# Nanobody replacements against a KTSC domain-containing protein

## The target and its site

The target is a KTSC domain-containing protein from a marine sediment metagenome, and the sequence used may be a single domain of it. The site combines an N-terminal loop with a helical face and neighbouring strand and loop residues.

Target sequence: MAKFVPVVSAAMTAIKFERETGRLVVQFGEDSFYEYDGVSNEVVLDVLFADSIGSAFSALVKRGGFAFRKIPAAQA

Starting nanobody (VHH): QVQLVESGGGLVQAGGSLRLSCAASGRTDSTYVTGWFRQAPGKEREFVAAILWIFDSTYYADSVKGRFTISRDNAKNTVYLQMNSLKPEDTAVYYCAAARSFGGRKKAGKWDYWGQGTQVTVSS

The predicted pose of the binder on its target:
């Protein structure tokens, strides 16, 4: 099972990535979770190794054309 | 805390191979990424490779792609760097590092734990 990994970012607190499905879950603050579909491992690595995780996430995931939705913490 | 100990450095001819080891001990369950940096004399410490054991993924600097392979043995709490097709430019002290979070992972100042380093010297 994938688990959340903390990140250093102004807005993002943690991420969880399921490599087999491309499911990316992003935590903002304490209780806000967003689920992105079909994100490649390469995109996730580019975000994680960027100088700014927040900026890379915005450019590569948020503006990347992936289907997404806000989800409750229980489904995260 | 986490202790990291590198081994496997040495003198090797160009074109040769070495395998570096990084043995971790202590509270290793709080680290999510292990990586290697290197520092040649008079130069800044530079990123070489990382393994994100939680995602089972690897990431490499462009200068080593295709020549170096990072891997892990969870039973031994050990990360390896297999270095093939070595060049004199690979001569450096190689440092193992680990981090508790992600952010700026190519920058040495963003890693939480460091080993003491192992010397790799590649002769022509």
């Amino acid at each position: 099972m994938a688990k959340f990994v903390p990140v250093v970012s102004a807005a993002m607190t943690a991420i969880k990535f399921e490599r087999e499905t491309g499911r990316l879950v992003v935590q903002f603050g304490e209780d806000s979770f967003y689920e992105y579909d079909g994100v490649s491992n390469e995109v996730v690595l580019d975000v994680l190794f960027a100088d700014s995780i927040g900026s890379a996430f915005s450019a590569l995931v948020k503006r990347g054309g992936f289907a997404f939705r806000k989800i409750p913490a229980a489904q995260a | 805390q986490v202790q990291l100990v590198e081994s496997g450095g040495g003198l090797v001819q160009a074109g040769g191979s070495l395998r570096l080891s990084c043995a971790a001990s202590g509270r290793t369950d709080s680290t999510y990424v292990t990586g290697w940096f290197r520092q040649a004399p008079g130069k800044e410490r530079e990123f070489v490779a990382a393994i994100l054991w939680i995602f089972d993924s690897t990431y490499y600097a462009d200068s080593v792609k295709g020549r170096f392979t990072i891997s892990r043995d969870n039973a031994k709490n050990t990360v390896y760097l297999q270095m093939n097709s070595l060049k004199p430019e690979d001569t450096a002290v190689y440092y193992c590092a680990a981090a508790r979070s992600f952010g700026g992972r190519k920058k040495a100042g963003k890693w939480d734990y460091w080993g003491q380093g192992t010397q790799v010297t590649v002769s022509s």

Residues are numbered sequentially along each chain, without an antibody numbering scheme. All structures and binding effects here come from computation, not experiment.

In the starting design, the binder's CDR2 lies against target K3, V5, F17, R19, N41 and the helical residues L45, L48 and F49. CDR3 also reaches L48 and F49, and its F102 forms backbone hydrogen bonds with target P6 and V8. Binder Y32 in CDR1 rests on target V5 and P6, and framework F47 on target F49. Every replacement is in the binder, and each variant is built on and compared with the baseline, the best design so far.

## CDR2 and the helical face

Computed against the baseline, L52I+F55W+S57D is about flat for binding. I52 keeps target F49 but loses L45, while W55 gives up target I15 and reaches R19 and V44. D57 turns the hydrogen bond to target R19 into a salt bridge and retains N41 and L45. Gains and losses may cancel, and the baseline stays.

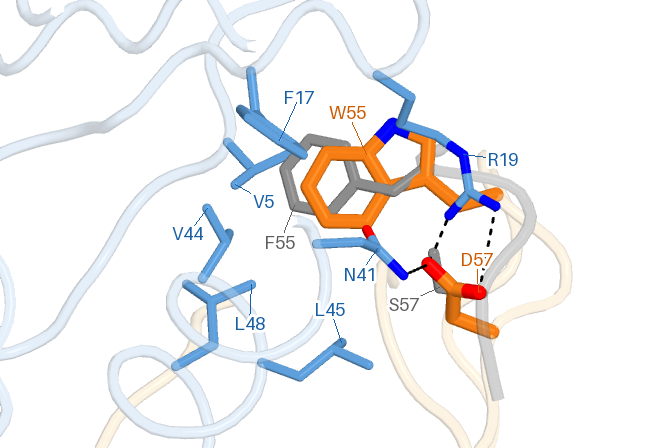
F55W and S57D near target F17, R19, N41 and V44, with old side chains in gray, new ones in orange and target residues in blue. Dashes in these pictures mark polar contacts in a single prediction; the description keeps to bonds found in a majority of the models.

Bearing L52R+G104R, the binder is predicted to bind far less strongly. L52 lies on target L45 and F49, and G104 in CDR3 only grazes target A50 and D51. The variant has no reliable modelled pose and is dropped. A charge on that hydrophobic patch is a plausible cause, as is bulk in place of the glycine.

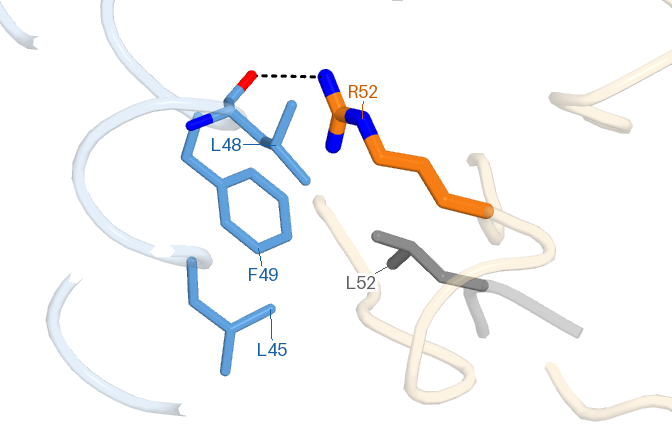
L52R near target L45, L48 and F49.

## CDR3 and its neighbours, from the N-terminal loop to F49

There is reason to expect that F102M+R105L+K106M makes binding stronger. M102 keeps the backbone bonds to target P6 and V8 and adds V7 to its packing on V5 and L48. L105 and M106 meet target F49 as their charged predecessors do, and nonpolar side chains probably suit that ring better. The replacements share the credit, and all enter the baseline.

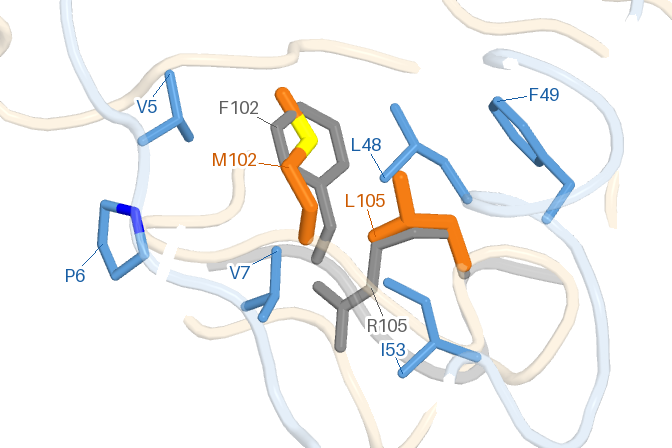
F102M and R105L near target V5, V7, L48 and F49.

Once K107S is in the sequence, predicted affinity is about unchanged. K107 only brushes target D51 and S107 makes no lasting contact, so the lysine appears to contribute little. The baseline stays.

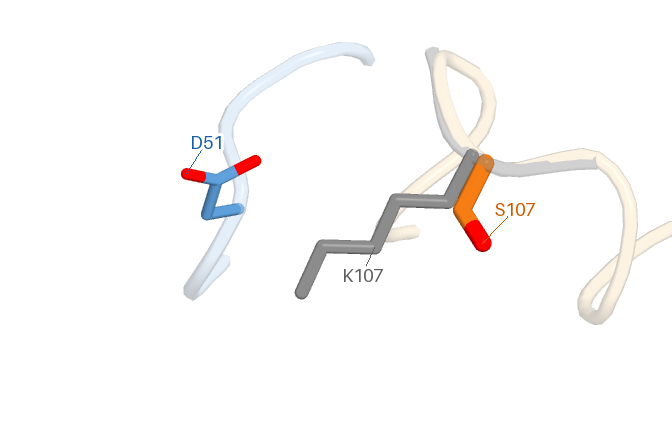
K107S near target D51.

In the model, I54V+M102Y pushes binding upward. V54 in CDR2 keeps target K3 and V5, while Y102 trades target V7 for I15 and preserves the backbone bonds. Elsewhere, binder F55 gains target V44, binder Y59 hydrogen-bonds to target D46, and binder G103 forms a backbone bond with target L48. The pair may seat both loops better, and both replacements are carried forward.

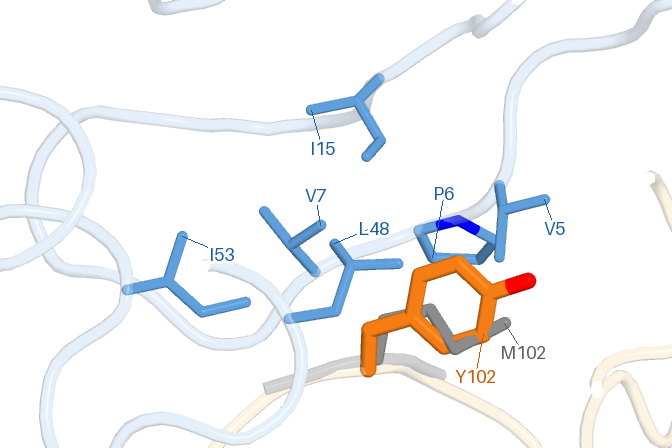
M102Y near target V5, V7, I15 and L48.

The Y32N+Y102S+G103D change seems to hurt predicted binding severely. It removes the rings that cover target K3, V5, P6, I15 and L48, and puts a charge where the binder backbone meets target L48. No dependable pose emerges, so lost hydrophobic cover is only a likely explanation. The baseline stays.

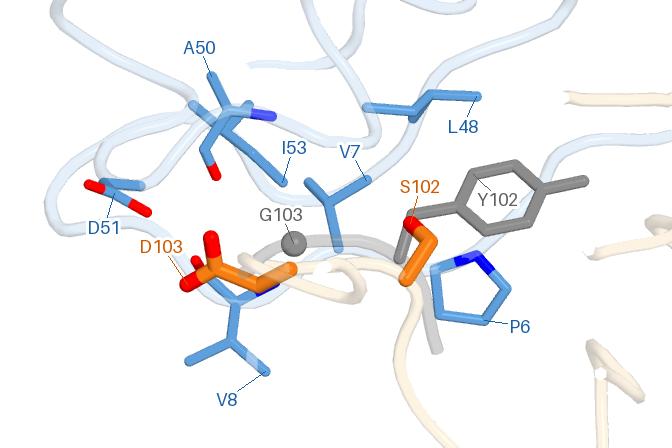
Y102S and G103D near target P6, V8, L48 and D51.

Computed against the baseline, S57N+T58H+L105A is strongly negative for binding. In the baseline, S57 hydrogen-bonds to target R19 and N41, T58 skims target L45, and L105 covers target F49. The variant cannot be placed with confidence and is discarded. Disturbed polar bonds or an alanine too short for F49 could be responsible.

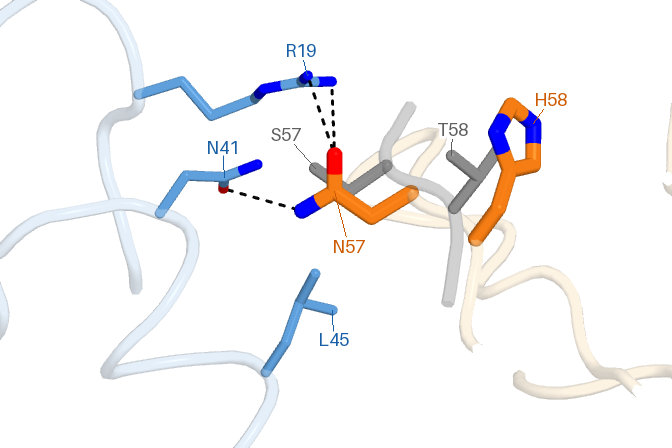
S57N and T58H near target R19, N41 and L45.

With D56E+Y102M+L105Y, the binder is expected to bind much less strongly. E56 keeps the backbone bond to target R19, M102 exchanges target I15 for P6 and V7, and Y105 reaches target L48 as well as F49. The backbone bond with L48 moves from binder G103 to G104, and the binder's contacts with target D46 (from Y59) and K3 (from V54) disappear. Methionine at 102 belongs to an earlier improvement, so the loss may reflect the combination, perhaps through a shifted CDR3. The baseline stays.

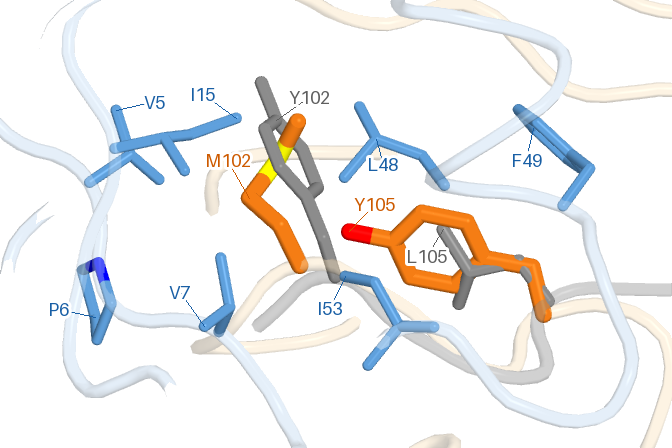
Y102M and L105Y near target V7, I15, L48 and F49.

There is reason to expect that G104L+L105V makes binding far weaker. L104 packs against target V8 and D51 but loses the glycine's backbone bond with target A50, while V105 still meets target F49. Binder L52, Y59 and Y102 lose target L45, D46 and I15, respectively. Glycine may allow a loop shape that leucine disfavors, although the smaller valine could also matter. Neither replacement is kept.

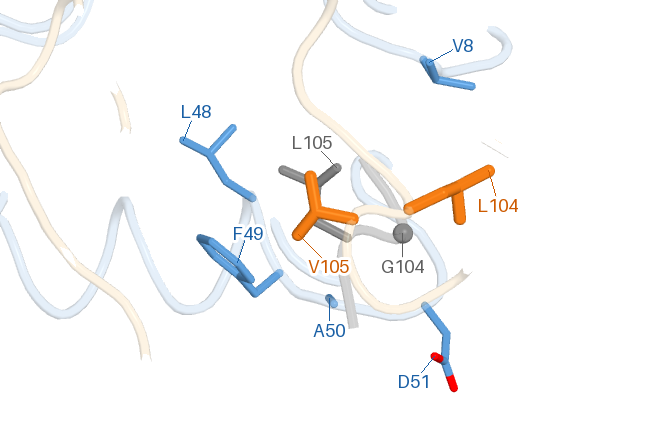
G104L and L105V near target V8, F49, A50 and D51.

## CDR2 and CDR3 around target L48

With L52F+F55Y+Y102F in place, modelled affinity is much lower. F52 adds target L48, but Y55 retains only target F17, losing V44, L45, L48 and the backbone bond to R19. F102 keeps its backbone bonds and loses target I15. The larger residues at 52 and 55 may crowd each other against the helix, and the baseline stays.

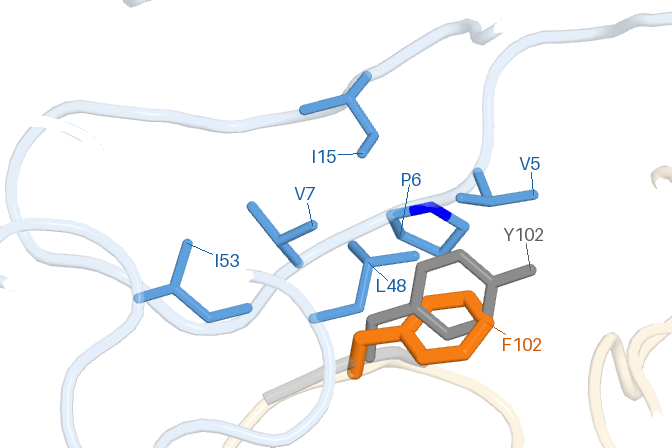
Y102F near target V5, I15 and L48.

In the model, W53L pushes binding sharply upward. Neither tryptophan nor leucine at this CDR2 position has a steady contact with the target. Binder F55 gains packing on target R19, while the bonds from binder Y59, G103 and G104 to target D46, L48 and A50 are lost. These contacts do not explain the gain, which may instead come from how CDR2 sits within the binder. W53L joins the baseline.

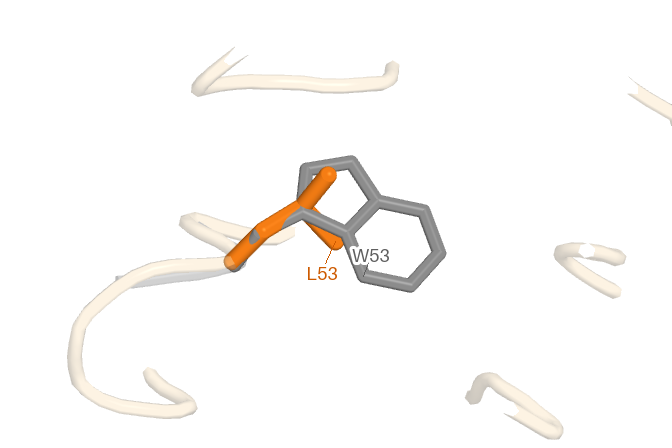
W53L, with no target residue close enough to be drawn.

The S57T+Y102S+G103F change appears very damaging to predicted binding. It branches the serine that bonds to target R19 and N41, removes the ring lying on target V5, V7 and L48, and adds bulk beside target V8, L48 and I53. As with the earlier Y102S variant, no trustworthy pose results. Both also replace G103, so the two positions cannot be separated. The baseline stays.

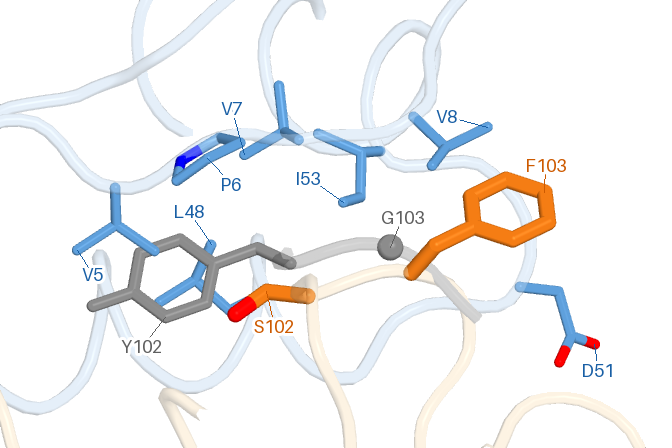
Y102S and G103F near target V5, V7, V8 and L48.

## The CDR2 tip and the flanks of CDR3

Computed against the baseline, F55T+K107R is roughly neutral for binding. T55 keeps the backbone bond to target R19 but loses the packing on F17, R19 and V44, and binder D56 and S57 lose their bonds to R19. R107 forms a salt bridge with target D51 and binder G104 regains target A50, which may compensate. The baseline stays.

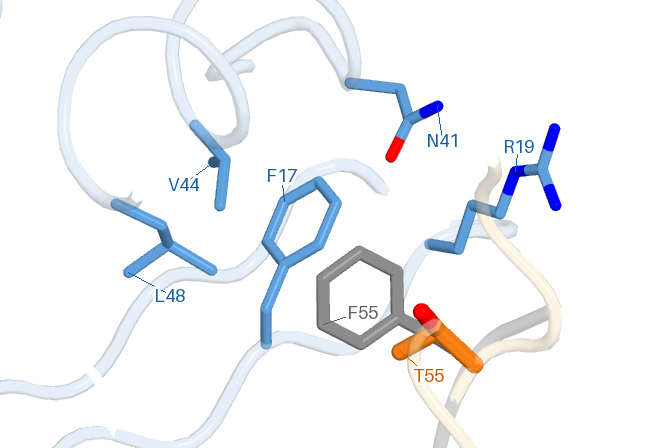
F55T near target F17, R19 and V44.

Bearing T34M+F55T+K107R, the binder has about the same predicted strength as the baseline. T55 and R107 behave as in the preceding variant, and CDR1 position 34 makes no steady target contact with either side chain. T34M therefore appears to add little, and the variant is not adopted.

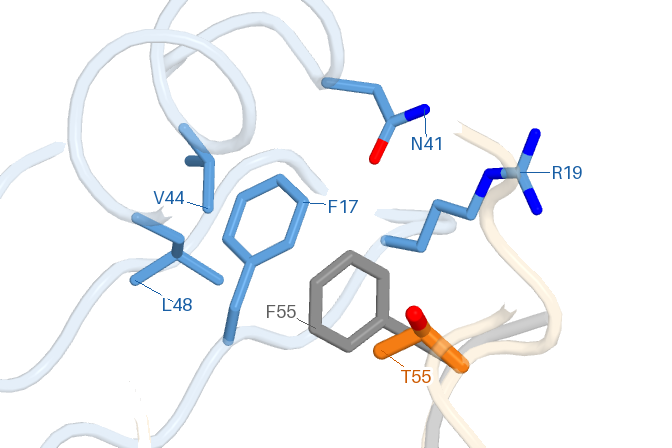
F55T near target F17, R19, N41 and L48.

There is reason to expect that V54Y+R100H makes binding much weaker. Y54 adds a hydrogen bond to target K3 and packing on V5, while H100, like the arginine, only grazes target P6. Binder Y32 loses target K3, and binder F55 loses target R19 while gaining I15. The large ring may displace its neighbours, though an effect of R100H on CDR3 is not excluded. The baseline stays.

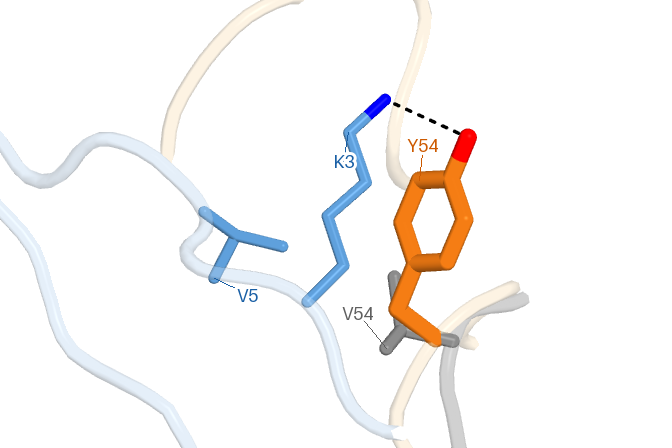
V54Y near target K3 and V5.

Once F55L+S101A+K110E is introduced, computed affinity is far lower. L55 keeps target F17 and the backbone bond to R19 but no longer packs on R19 or V44. A101 adds target V7 to P6, and E110 barely reaches target V8. Threonine variants shed more packing at 55 without a penalty, so the contacts do not account for this drop. The variant is set aside.

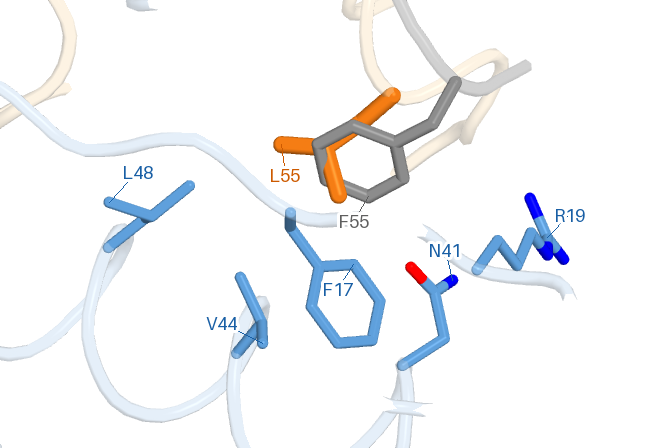
F55L near target F17, R19 and V44.

In the model, F55T+G109S leaves binding essentially where it is. T55 keeps its backbone bond and packing with target R19 but loses F17 and V44, and position 109 stays clear of the target. Binder G104 regains target A50, while binder S57 loses target R19 and binder Y102 loses target V7. Threonine thus seems tolerated at 55 even without the R107 salt bridge. The baseline stays.

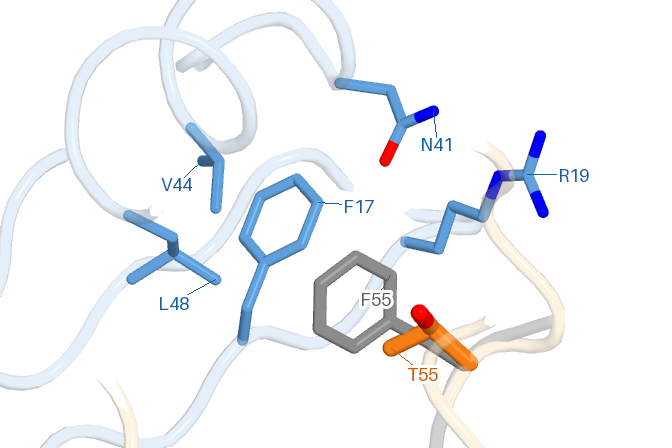
F55T near target F17, R19, V44 and L48.

## What the target wants from a binder

The best design carries W53L+I54V+F102Y+R105L+K106M. It is predicted to bind far better than the starting nanobody, with a confidently modelled interface.

Final sequence: QVQLVESGGGLVQAGGSLRLSCAASGRTDSTYVTGWFRQAPGKEREFVAAILLVFDSTYYADSVKGRFTISRDNAKNTVYLQMNSLKPEDTAVYYCAAARSYGGLMKAGKWDYWGQGTQVTVSS

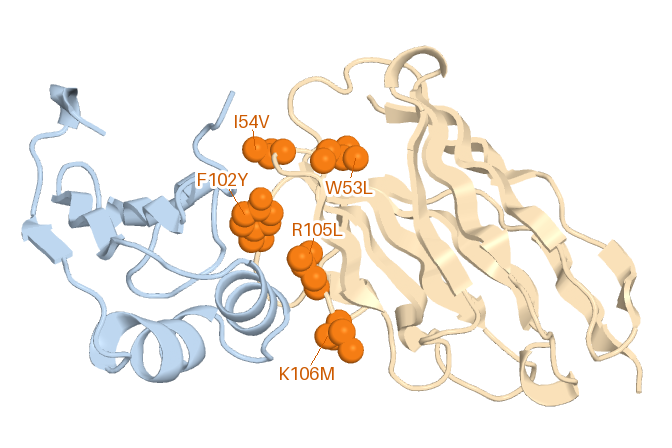
The whole final complex, with the target in pale blue, the binder in pale orange and side chains that differ from the start as orange spheres.

The predictions favor a hydrophobic surround for target L45 and F49, supplied by binder F47, A50, L52, Y59, L105 and M106. Along the target's N-terminal loop, they favor the ring of binder Y32 and a large residue at binder 102, tyrosine in the best design, that packs on target V5 and L48 while its backbone bonds to P6 and V8.

In CDR2, they favor a compact valine at 54 and leucine over tryptophan at 53, the only gain traced to a single replacement, although that residue has no steady target contact. Serine at 57 suits target R19 and N41, and aspartate appears tolerated. Position 55 accepts phenylalanine or threonine, both bonding to target R19 through the backbone, while positions 34, 107 and 109 seem permissive.

The predictions disfavor variants that replace binder G103 or G104, put serine at 102, place arginine or phenylalanine at 52 or tyrosine at 54, or change L105 to alanine, valine or tyrosine. Each warning comes from combined replacements and so remains an inference. An added salt bridge or extra packing does not by itself signal better predicted binding.